# Tuning an antibody Fv against Cmr5, residue by residue

The starting design was an antibody Fv of 227 residues, aimed at the CRISPR type III-B/RAMP module-associated protein Cmr5 from Lentisphaerota (the sequence may cover just one domain). All structures and binding effects here are computed estimates that only experiments could confirm.

Target: MNLEQIRAHNALTATQNPDRRLRGEYVKKIPAMIIQNGLLGAIAFALGKKDNDYKNIFSAVLTHLSSDQIRLNLETQPEALEVFLEALAGESSAVLRAITTETLAYLNYLRRFVAKEE

Starting design: VH: EVQLQQSGAELVRPGASVKLSCTASGFTFTSSSIHWVKQRPEQGLEWIGRILPSNGDTRYAPKFQDKATITADTSSNTAYLQLSSLTSEDTAVYYCTRAKLGILIRFDYWGQGTTLTVSS VL: DIQMTQTTSSLSASLGDRVTISCRASQDVGSQVNWYQQKPDGTVKLLIYYASELQSGVPSRFSGSGSGTDYSLTISNLEQEDIATYFCQQNYDRSLTFGGGTKLEIK

Structure prediction before any mutation:
Amino acid sequence: MNLEQIRAHNALTATQNPDRRLRGEYVKKIPAMIIQNGLLGAIAFALGKKDNDYKNIFSAVLTHLSSDQIRLNLETQPEALEVFLEALAGESSAVLRAITTETLAYLNYLRRFVAKEE
Amino acid sequence: EVQLQQSGAELVRPGASVKLSCTASGFTFTSSSIHWVKQRPEQGLEWIGRILPSNGDTRYAPKFQDKATITADTSSNTAYLQLSSLTSEDTAVYYCTRAKLGILIRFDYWGQGTTLTVSS
Amino acid sequence: DIQMTQTTSSLSASLGDRVTISCRASQDVGSQVNWYQQKPDGTVKLLIYYASELQSGVPSRFSGSGSGTDYSLTISNLEQEDIATYFCQQNYDRSLTFGGGTKLEIK
Repeated sequence: MNLEQIRAHNALTATQNPDRRLRGEYVKKIPAMIIQNGLLGAIAFALGKKDNDYKNIFSAVLTHLSSDQIRLNLETQPEALEVFLEALAGESSAVLRAITTETLAYLNYLRRFVAKEE
Repeated sequence: EVQLQQSGAELVRPGASVKLSCTASGFTFTSSSIHWVKQRPEQGLEWIGRILPSNGDTRYAPKFQDKATITADTSSNTAYLQLSSLTSEDTAVYYCTRAKLGILIRFDYWGQGTTLTVSS
Repeated sequence: DIQMTQTTSSLSASLGDRVTISCRASQDVGSQVNWYQQKPDGTVKLLIYYASELQSGVPSRFSGSGSGTDYSLTISNLEQEDIATYFCQQNYDRSLTFGGGTKLEIK
């Protein structure tokens, strides 16, 4: 299965999770946040919100990034967004760019599938 | 200072079991994965497996699935490697090492190694 | 499993030399290659990660390069303390395989 198929599959699966409802209006905002403020800034923003709408989207991102199939070979936990932010803050720019590029590619699929399920 | 202190050398007979320990200090034990690596001169370094101390989750290389059992005790910050049904092929130096969670896996701190000799 | 091959098992050089150690992956590993130093006493240190990123506390005379299947570790201005065996490792997949090692000796 190629990387585009993995991204699409994981995105579709995330839209079907009854415990973490994803809302299209929030998913579509995150790519711009990442471009403007970086991945760390976008995660910090989500952590500062009182509700879970943005946190649920980043939990889906963490689930994808921890997938054995995407070749980044990260070990994360979907509920551990604070731990992930701390780890990324200490990471090199080259590795952070690789993770950010994958996150944006995944969100492109997630955005499309969340809109279709609503 | 980050340290991984391993238990001392072991001399054991074929067919026995042995349990090696690795005690961590200077970092939050549950924010890392603990890995075990085997070194024999003719085979170099081989990854055995790892544990996530936060939840006890383990993963093993296929070669070691029926040989090794990795455990951790968060109250003592200690990881263990148990090797069963020992043969001469198990004679090696065994390292514990850590990788931080949430980044690309790399082993930034290593224990001093434990020499295991299996002899009849 | 992804195999990591270091075809040179032993290498001799003089103090002050520039030395390059090669590592070839059996497939493209996307620059996900780490380099380790094992001293004669068994002490192991991480030198380089992600093919070319220098680990904190490692002297700048160590550098890594490469992409795809071909990677190398370069040591410039070789010092006596650089006597060691050097291992590459891929972290592209879950097998986390190491190269066979290159033992560096100083003449």

Numbering runs sequentially along each chain, not by an antibody scheme. Binder residues are marked heavy or light.

The Fv sat across the target's Arg71 to Pro78 loop and nearby helices. Heavy CDR-H3 touched the target's Leu72, Leu74, Glu75, Ala87, Glu91 and Val95, while CDR-H2 reached Asp68, Glu75 and Gln77. Light CDR-L1 and CDR-L3 lay along the stretch from Asp68 to Asn73, and the CDR-L2 region covered Ser92, Ala94 and Val95.

## Trial 1: heavy R50Y and light E53L

With heavy R50Y and light E53L, the Fv was predicted to bind far worse than the starting design. Heavy Arg50 in CDR-H2 had formed a salt bridge with the target's Glu75, and light Glu53 in CDR-L2 had rested against Ser92. Tyrosine cannot supply that positive charge, but the variant had no reliable placement on the target, and neither substitution could be singled out.

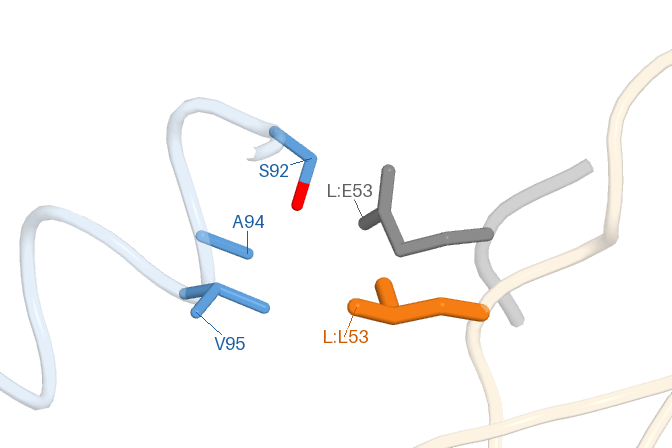
Light E53L beside the target's Ser92, Ala94 and Val95, with the old side chain gray, the new one orange and target residues blue. Throughout, dashed lines are the polar contacts of just the one model drawn; a bond that most other predictions lack is treated as absent in the text.

## Trial 2: heavy I103N

Predicted affinity was higher after heavy I103N. In CDR-H3, isoleucine had simply packed against the target's Ala87 and Glu91. Asparagine stayed against Glu91 and hydrogen-bonded to both it and the Ala87 backbone, while the heavy Leu104 backbone gained a hydrogen bond to Glu91. A polar side chain probably suited the neighboring carboxylate better than a hydrocarbon did. This became the running best.

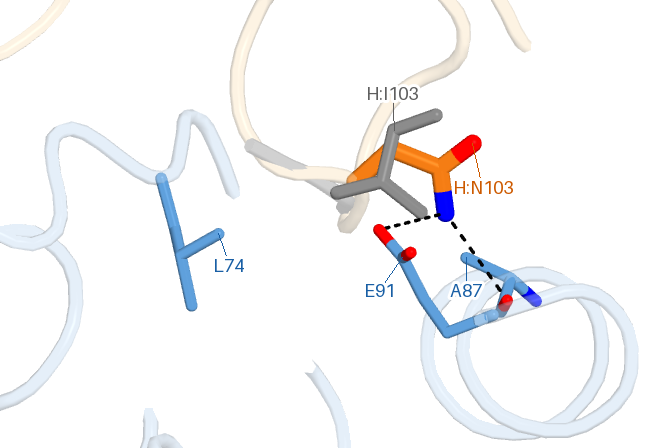
Heavy I103N with the target's Leu74, Ala87 and Glu91.

## Trial 3: heavy G102P and light L96I

Pairing heavy G102P with light L96I was predicted to destabilize the complex severely. Heavy Gly102 in CDR-H3 had shared a main-chain hydrogen bond with the target's Glu75, whereas light Leu96 in CDR-L3 only grazed Asn73. Proline restricts the backbone and lacks an amide hydrogen, making it the likelier culprit, though it was not tested alone and the resulting model was too uncertain to interpret.

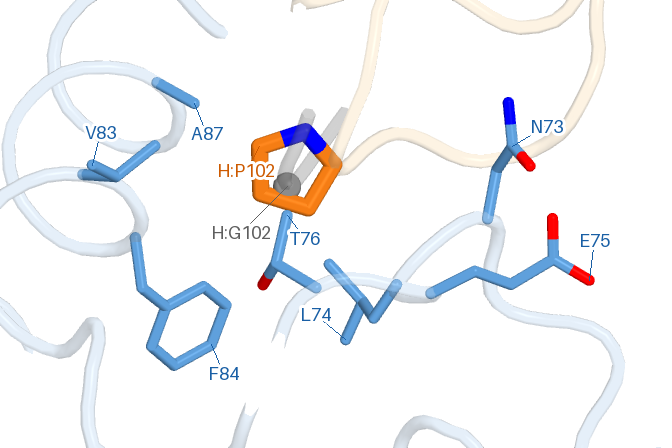
Heavy G102P with the target's Asn73 to Thr76, Val83, Phe84 and Ala87.

## Trial 4: light Y50E

Light Y50E gave a much lower predicted affinity than the running best. The CDR-L2 tyrosine had lain against Ala94 and Val95 on a target helix. Glutamate offered that nonpolar patch a charge in place of a broad ring, which may explain why no convincing binding arrangement emerged.

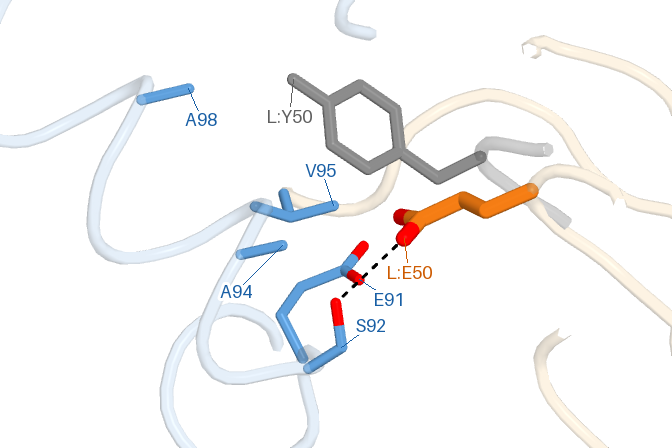
Light Y50E near the target's Glu91, Ser92, Ala94, Val95 and Ala98.

## Trial 5: heavy L104T and light Q32L

The variant carrying heavy L104T and light Q32L was predicted to bind much worse. Heavy Leu104 in CDR-H3 had nestled against the target's Leu72, Leu74 and Val95, and light Gln32 in CDR-L1 had hydrogen-bonded to the Arg71 backbone. Threonine offers less hydrophobic surface, and leucine's side chain cannot hydrogen-bond. Either loss could have mattered, and the new geometry was unresolved.

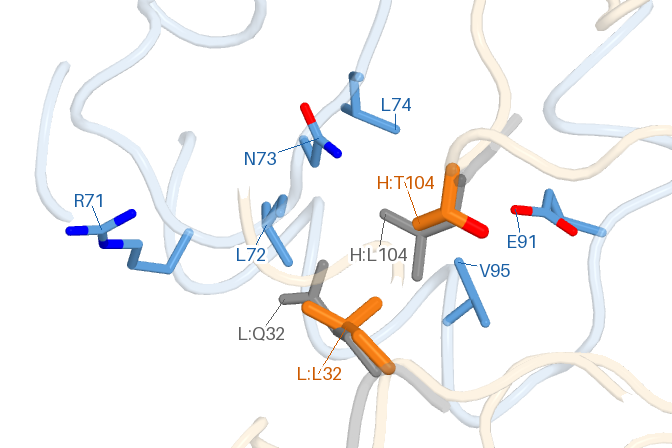
Heavy L104T and light Q32L with the target's Arg71 to Leu74, Glu91 and Val95.

## Trial 6: heavy R106H

Heavy R106H sharply lowered predicted affinity. The CDR-H3 arginine had made a salt bridge with the target's Glu91. Histidine is shorter and mostly uncharged at neutral pH, so it probably could not replace that pairing, although the modelled complex was too doubtful to show its contacts.

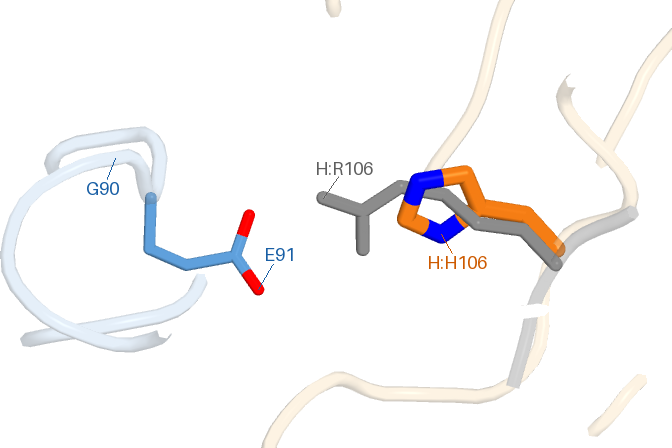
Heavy R106H next to the target's Gly90 and Glu91.

## Trial 7: heavy R106G

Heavy R106G was predicted to destabilize the complex greatly, and the Fv found no dependable position. Glycine left no side chain to meet the target's Glu91 and may also have loosened CDR-H3. Since removing bulk was no remedy, crowding by the histidine ring seemed an unlikely explanation for the previous result.

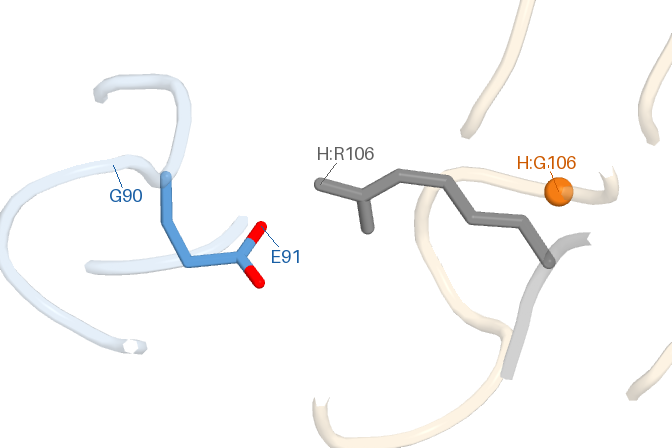
Heavy R106G beside the target's Gly90 and Glu91.

## Trial 8: heavy R106L

With heavy R106L, predicted affinity fell far below the running best, again without a trustworthy model. Leucine supplied aliphatic bulk but no charge for the target's Glu91. An aromatic, a tiny and a hydrophobic replacement had all fared alike, pointing to arginine's long reach and positive charge as the useful features.

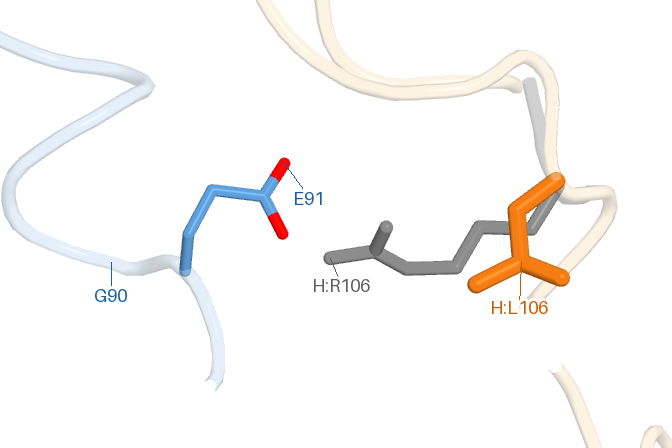
Heavy R106L alongside the target's Gly90 and Glu91.

## Trial 9: heavy S54R and light Y49H

Heavy S54R with light Y49H was predicted to bind about as well as the running best. In CDR-H2, heavy Arg54 kept serine's hydrogen bond to the target's Gln77 and added packing against it. The framework residue light Tyr49 had leaned on Ser92, but histidine only brushed Glu91, Ser92 and Val95. Heavy Ser33 also lost a hydrogen bond to Glu75. Gains and losses may have cancelled, and neither substitution was kept.

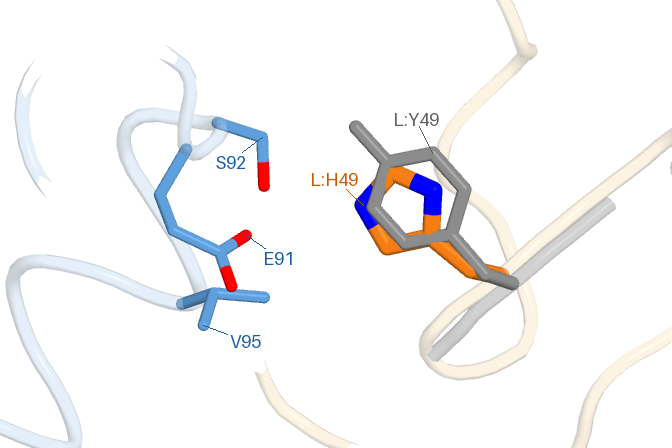
Light Y49H with the target's Glu91, Ser92 and Val95.

## Trial 10: light Y50I

Light Y50I left the Fv predicted to bind far worse, with no credible docked arrangement. Isoleucine is hydrophobic, like the target's Ala94 and Val95, so the charge of the earlier glutamate was unlikely to be the whole problem. A short, branched side chain probably could not cover the patch as tyrosine's flat ring had.

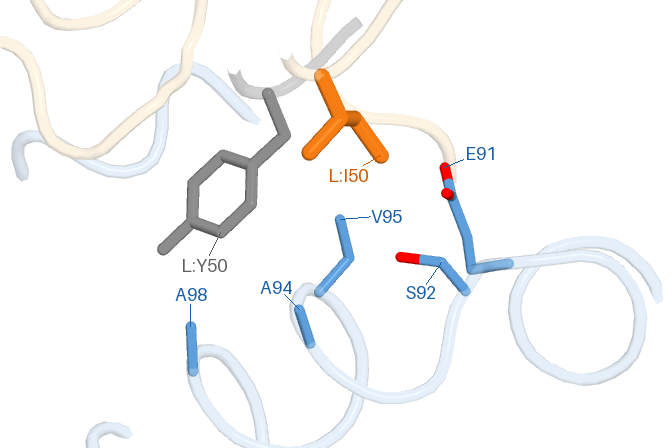
Light Y50I near the target's Glu91, Ser92, Ala94, Val95 and Ala98.

## Trial 11: heavy L52H and heavy R59Q

Predicted affinity was essentially unchanged by heavy L52H and heavy R59Q, both in CDR-H2. Heavy Leu52 had hardly reached the target's Glu75, whereas histidine hydrogen-bonded to it and packed against Gln77. Heavy Gln59, however, lost arginine's salt bridge to Asp68.

Elsewhere, heavy His35 and the heavy Asn103 backbone gained hydrogen bonds to Glu75, the heavy Ile105 backbone gained one to Asn73, and heavy Arg50 stopped packing on Glu75. The new bonds may only have offset the losses, and the running best stayed.

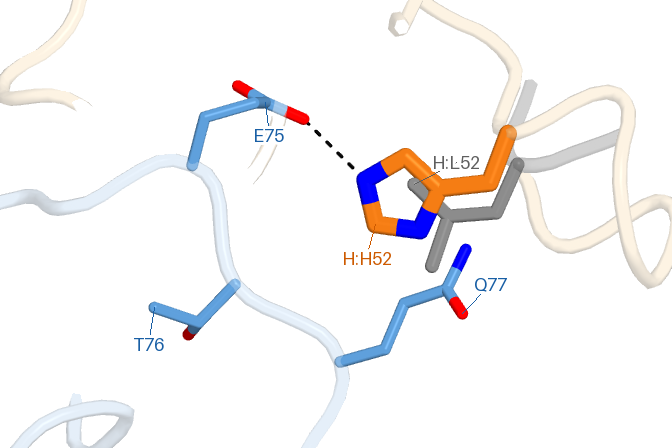
Heavy L52H with the target's Glu75, Thr76 and Gln77.

## Trial 12: heavy L101I

Heavy L101I was predicted to leave the complex about as stable as before. Leucine in CDR-H3 had packed on the target's Glu75, and its isomer packed on Val83 instead. Heavy Ser33 picked up packing against Glu75, and heavy Ile105 formed a main-chain hydrogen bond with Asn73. This looked like an even trade, and it was not carried forward.

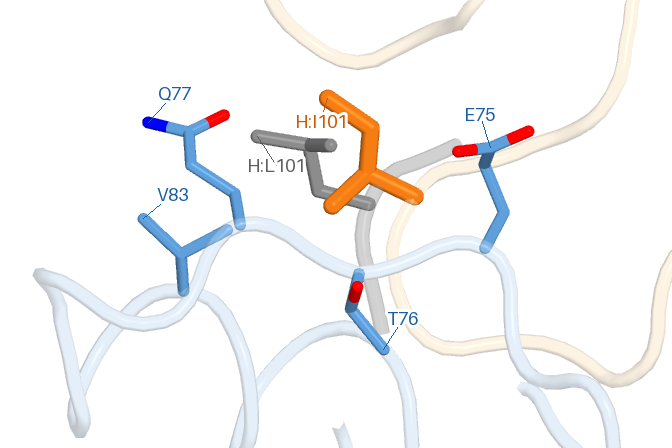
Heavy L101I among the target's Glu75, Thr76, Gln77 and Val83.

## Trial 13: light Y50G

Predicted affinity dropped steeply with light Y50G, and the Fv's placement became uncertain. Glycine had nothing to lay over the target's Ala94 and Val95. Together with the glutamate and isoleucine results, this suggested that the site needed the size and shape of tyrosine, though no other aromatic residue was tried.

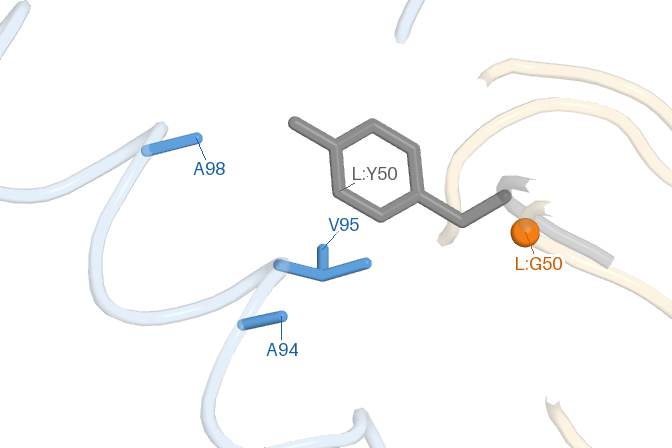
Light Y50G with the target's Ala94, Val95 and Ala98.

## Trial 14: light E53T

Light E53T was predicted to destabilize the complex badly, leaving no well-defined binding mode. Glutamate had merely packed against the target's Ser92, and that contact does not explain so large an effect. The result did show that this position was sensitive by itself, so the outcome of trial 1 could not safely be pinned on heavy R50Y.

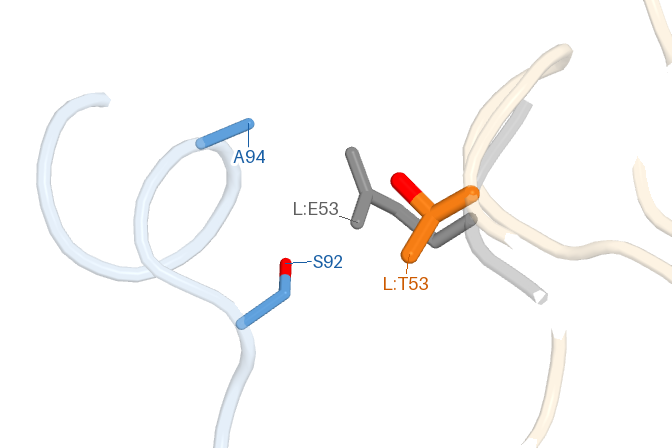
Light E53T beside the target's Ser92 and Ala94.

## Trial 15: heavy G102R

The heavy G102R variant was predicted to bind far worse and could not be placed reliably. Glycine had let CDR-H3 meet the target's Glu75 backbone to backbone. Arginine, unlike proline, retains its amide hydrogen, so an explanation covering both is that this close approach needed glycine's small size or backbone freedom.

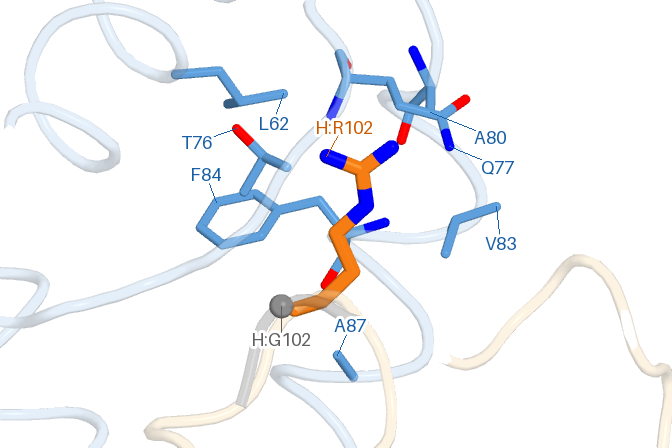
Heavy G102R, laid onto the earlier design's pose, with the target's Leu62, Thr76, Gln77, Ala80, Val83, Phe84 and Ala87.

## Trial 16: heavy N103S

Heavy N103S was predicted to bind better than the running best. Serine kept a hydrogen bond to the target's Glu91 but gave up asparagine's packing there and its bond to the Ala87 backbone. Hydrogen bonds from heavy Ser33 to Glu75 and from the heavy Leu104 backbone to Glu91 also disappeared, while light Tyr49 gained packing on Val95 and light Glu53 on Ala94.

The contacts do not fully explain the gain, but a smaller polar residue may have let the light chain settle closer. Serine was carried forward.

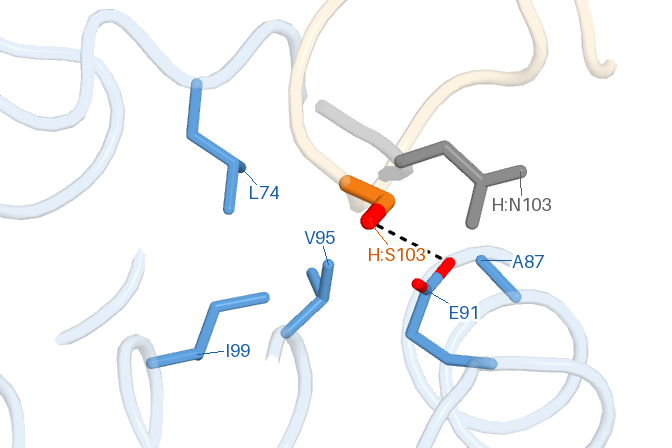
Heavy N103S with the target's Leu74, Ala87, Glu91, Val95 and Ile99.

## Trial 17: heavy S31K and heavy S54Y

Together, heavy S31K and heavy S54Y were predicted to stabilize the complex. Heavy Ser31 in CDR-H1 had only skimmed the target's Val83, whereas lysine packed along it and formed a salt bridge with Glu86. Heavy Tyr54 exchanged serine's hydrogen bond to Gln77 for packing on that residue and a hydrogen bond to the Thr76 backbone.

The heavy Thr30 backbone also gained a hydrogen bond to Gln77, while packing was lost between heavy Ile105 and Glu75 and between light Glu53 and Ala94. The longer side chains plausibly extended the interface, but neither was tested alone. Both were kept.

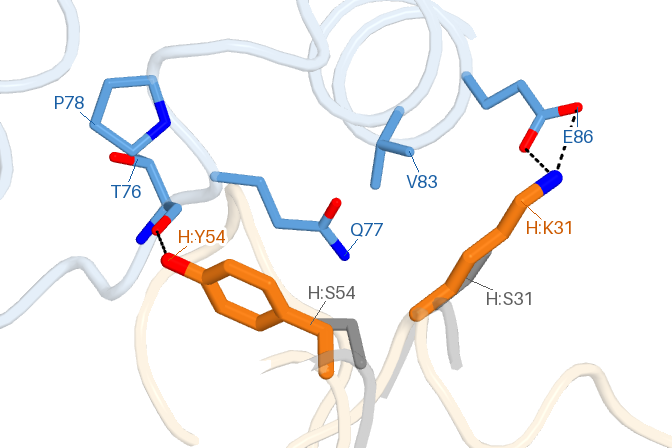
Heavy S54Y and heavy S31K with the target's Thr76, Gln77, Pro78, Val83 and Glu86.

## The final design

The best design overall came from trial 17 and differed from the start by heavy S31K, S54Y and I103S. Its interface was modelled with confidence, and it was predicted to bind far better than the starting Fv.

Final design: VH: EVQLQQSGAELVRPGASVKLSCTASGFTFTKSSIHWVKQRPEQGLEWIGRILPYNGDTRYAPKFQDKATITADTSSNTAYLQLSSLTSEDTAVYYCTRAKLGSLIRFDYWGQGTTLTVSS VL: DIQMTQTTSSLSASLGDRVTISCRASQDVGSQVNWYQQKPDGTVKLLIYYASELQSGVPSRFSGSGSGTDYSLTISNLEQEDIATYFCQQNYDRSLTFGGGTKLEIK

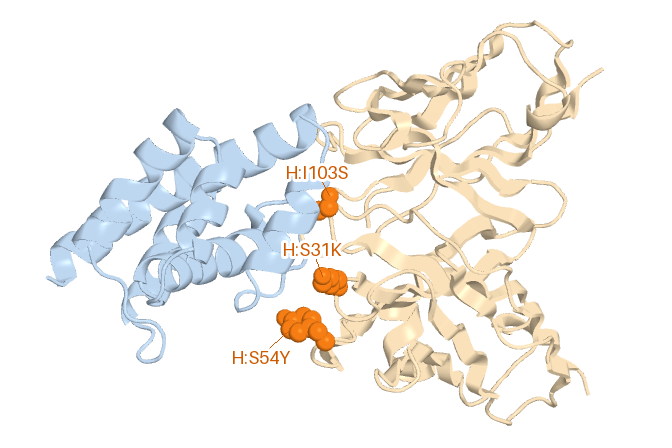
The whole final complex, with the target pale blue, the binder pale orange and side chains that differ from the start as orange spheres.

## What this target wants from a binder

The predictions favor meeting the target's Glu91 with a long, positive arginine at heavy 106 and a small hydrogen-bonding residue at heavy 103, where serine beat asparagine and asparagine beat isoleucine. They also favor glycine at heavy 102 against the Glu75 backbone, tyrosine at light 50 over Ala94 and Val95, and, for unclear reasons, glutamate at light 53.

On evidence from paired substitutions only, they support keeping heavy Arg50 for Glu75, hydrophobic heavy Leu104 for Leu72, Leu74 and Val95, and polar light Gln32 for the Arg71 backbone. Heavy Lys31 and Tyr54 were favored as a pair, reaching Val83, Glu86, Thr76 and Gln77.

The changes to avoid, by these predictions, are removing the charge at heavy 106, adding bulk or rigidity at heavy 102, losing the ring at light 50 and shortening light 53 to threonine. Extra hydrogen bonds alone were a poor guide to predicted affinity.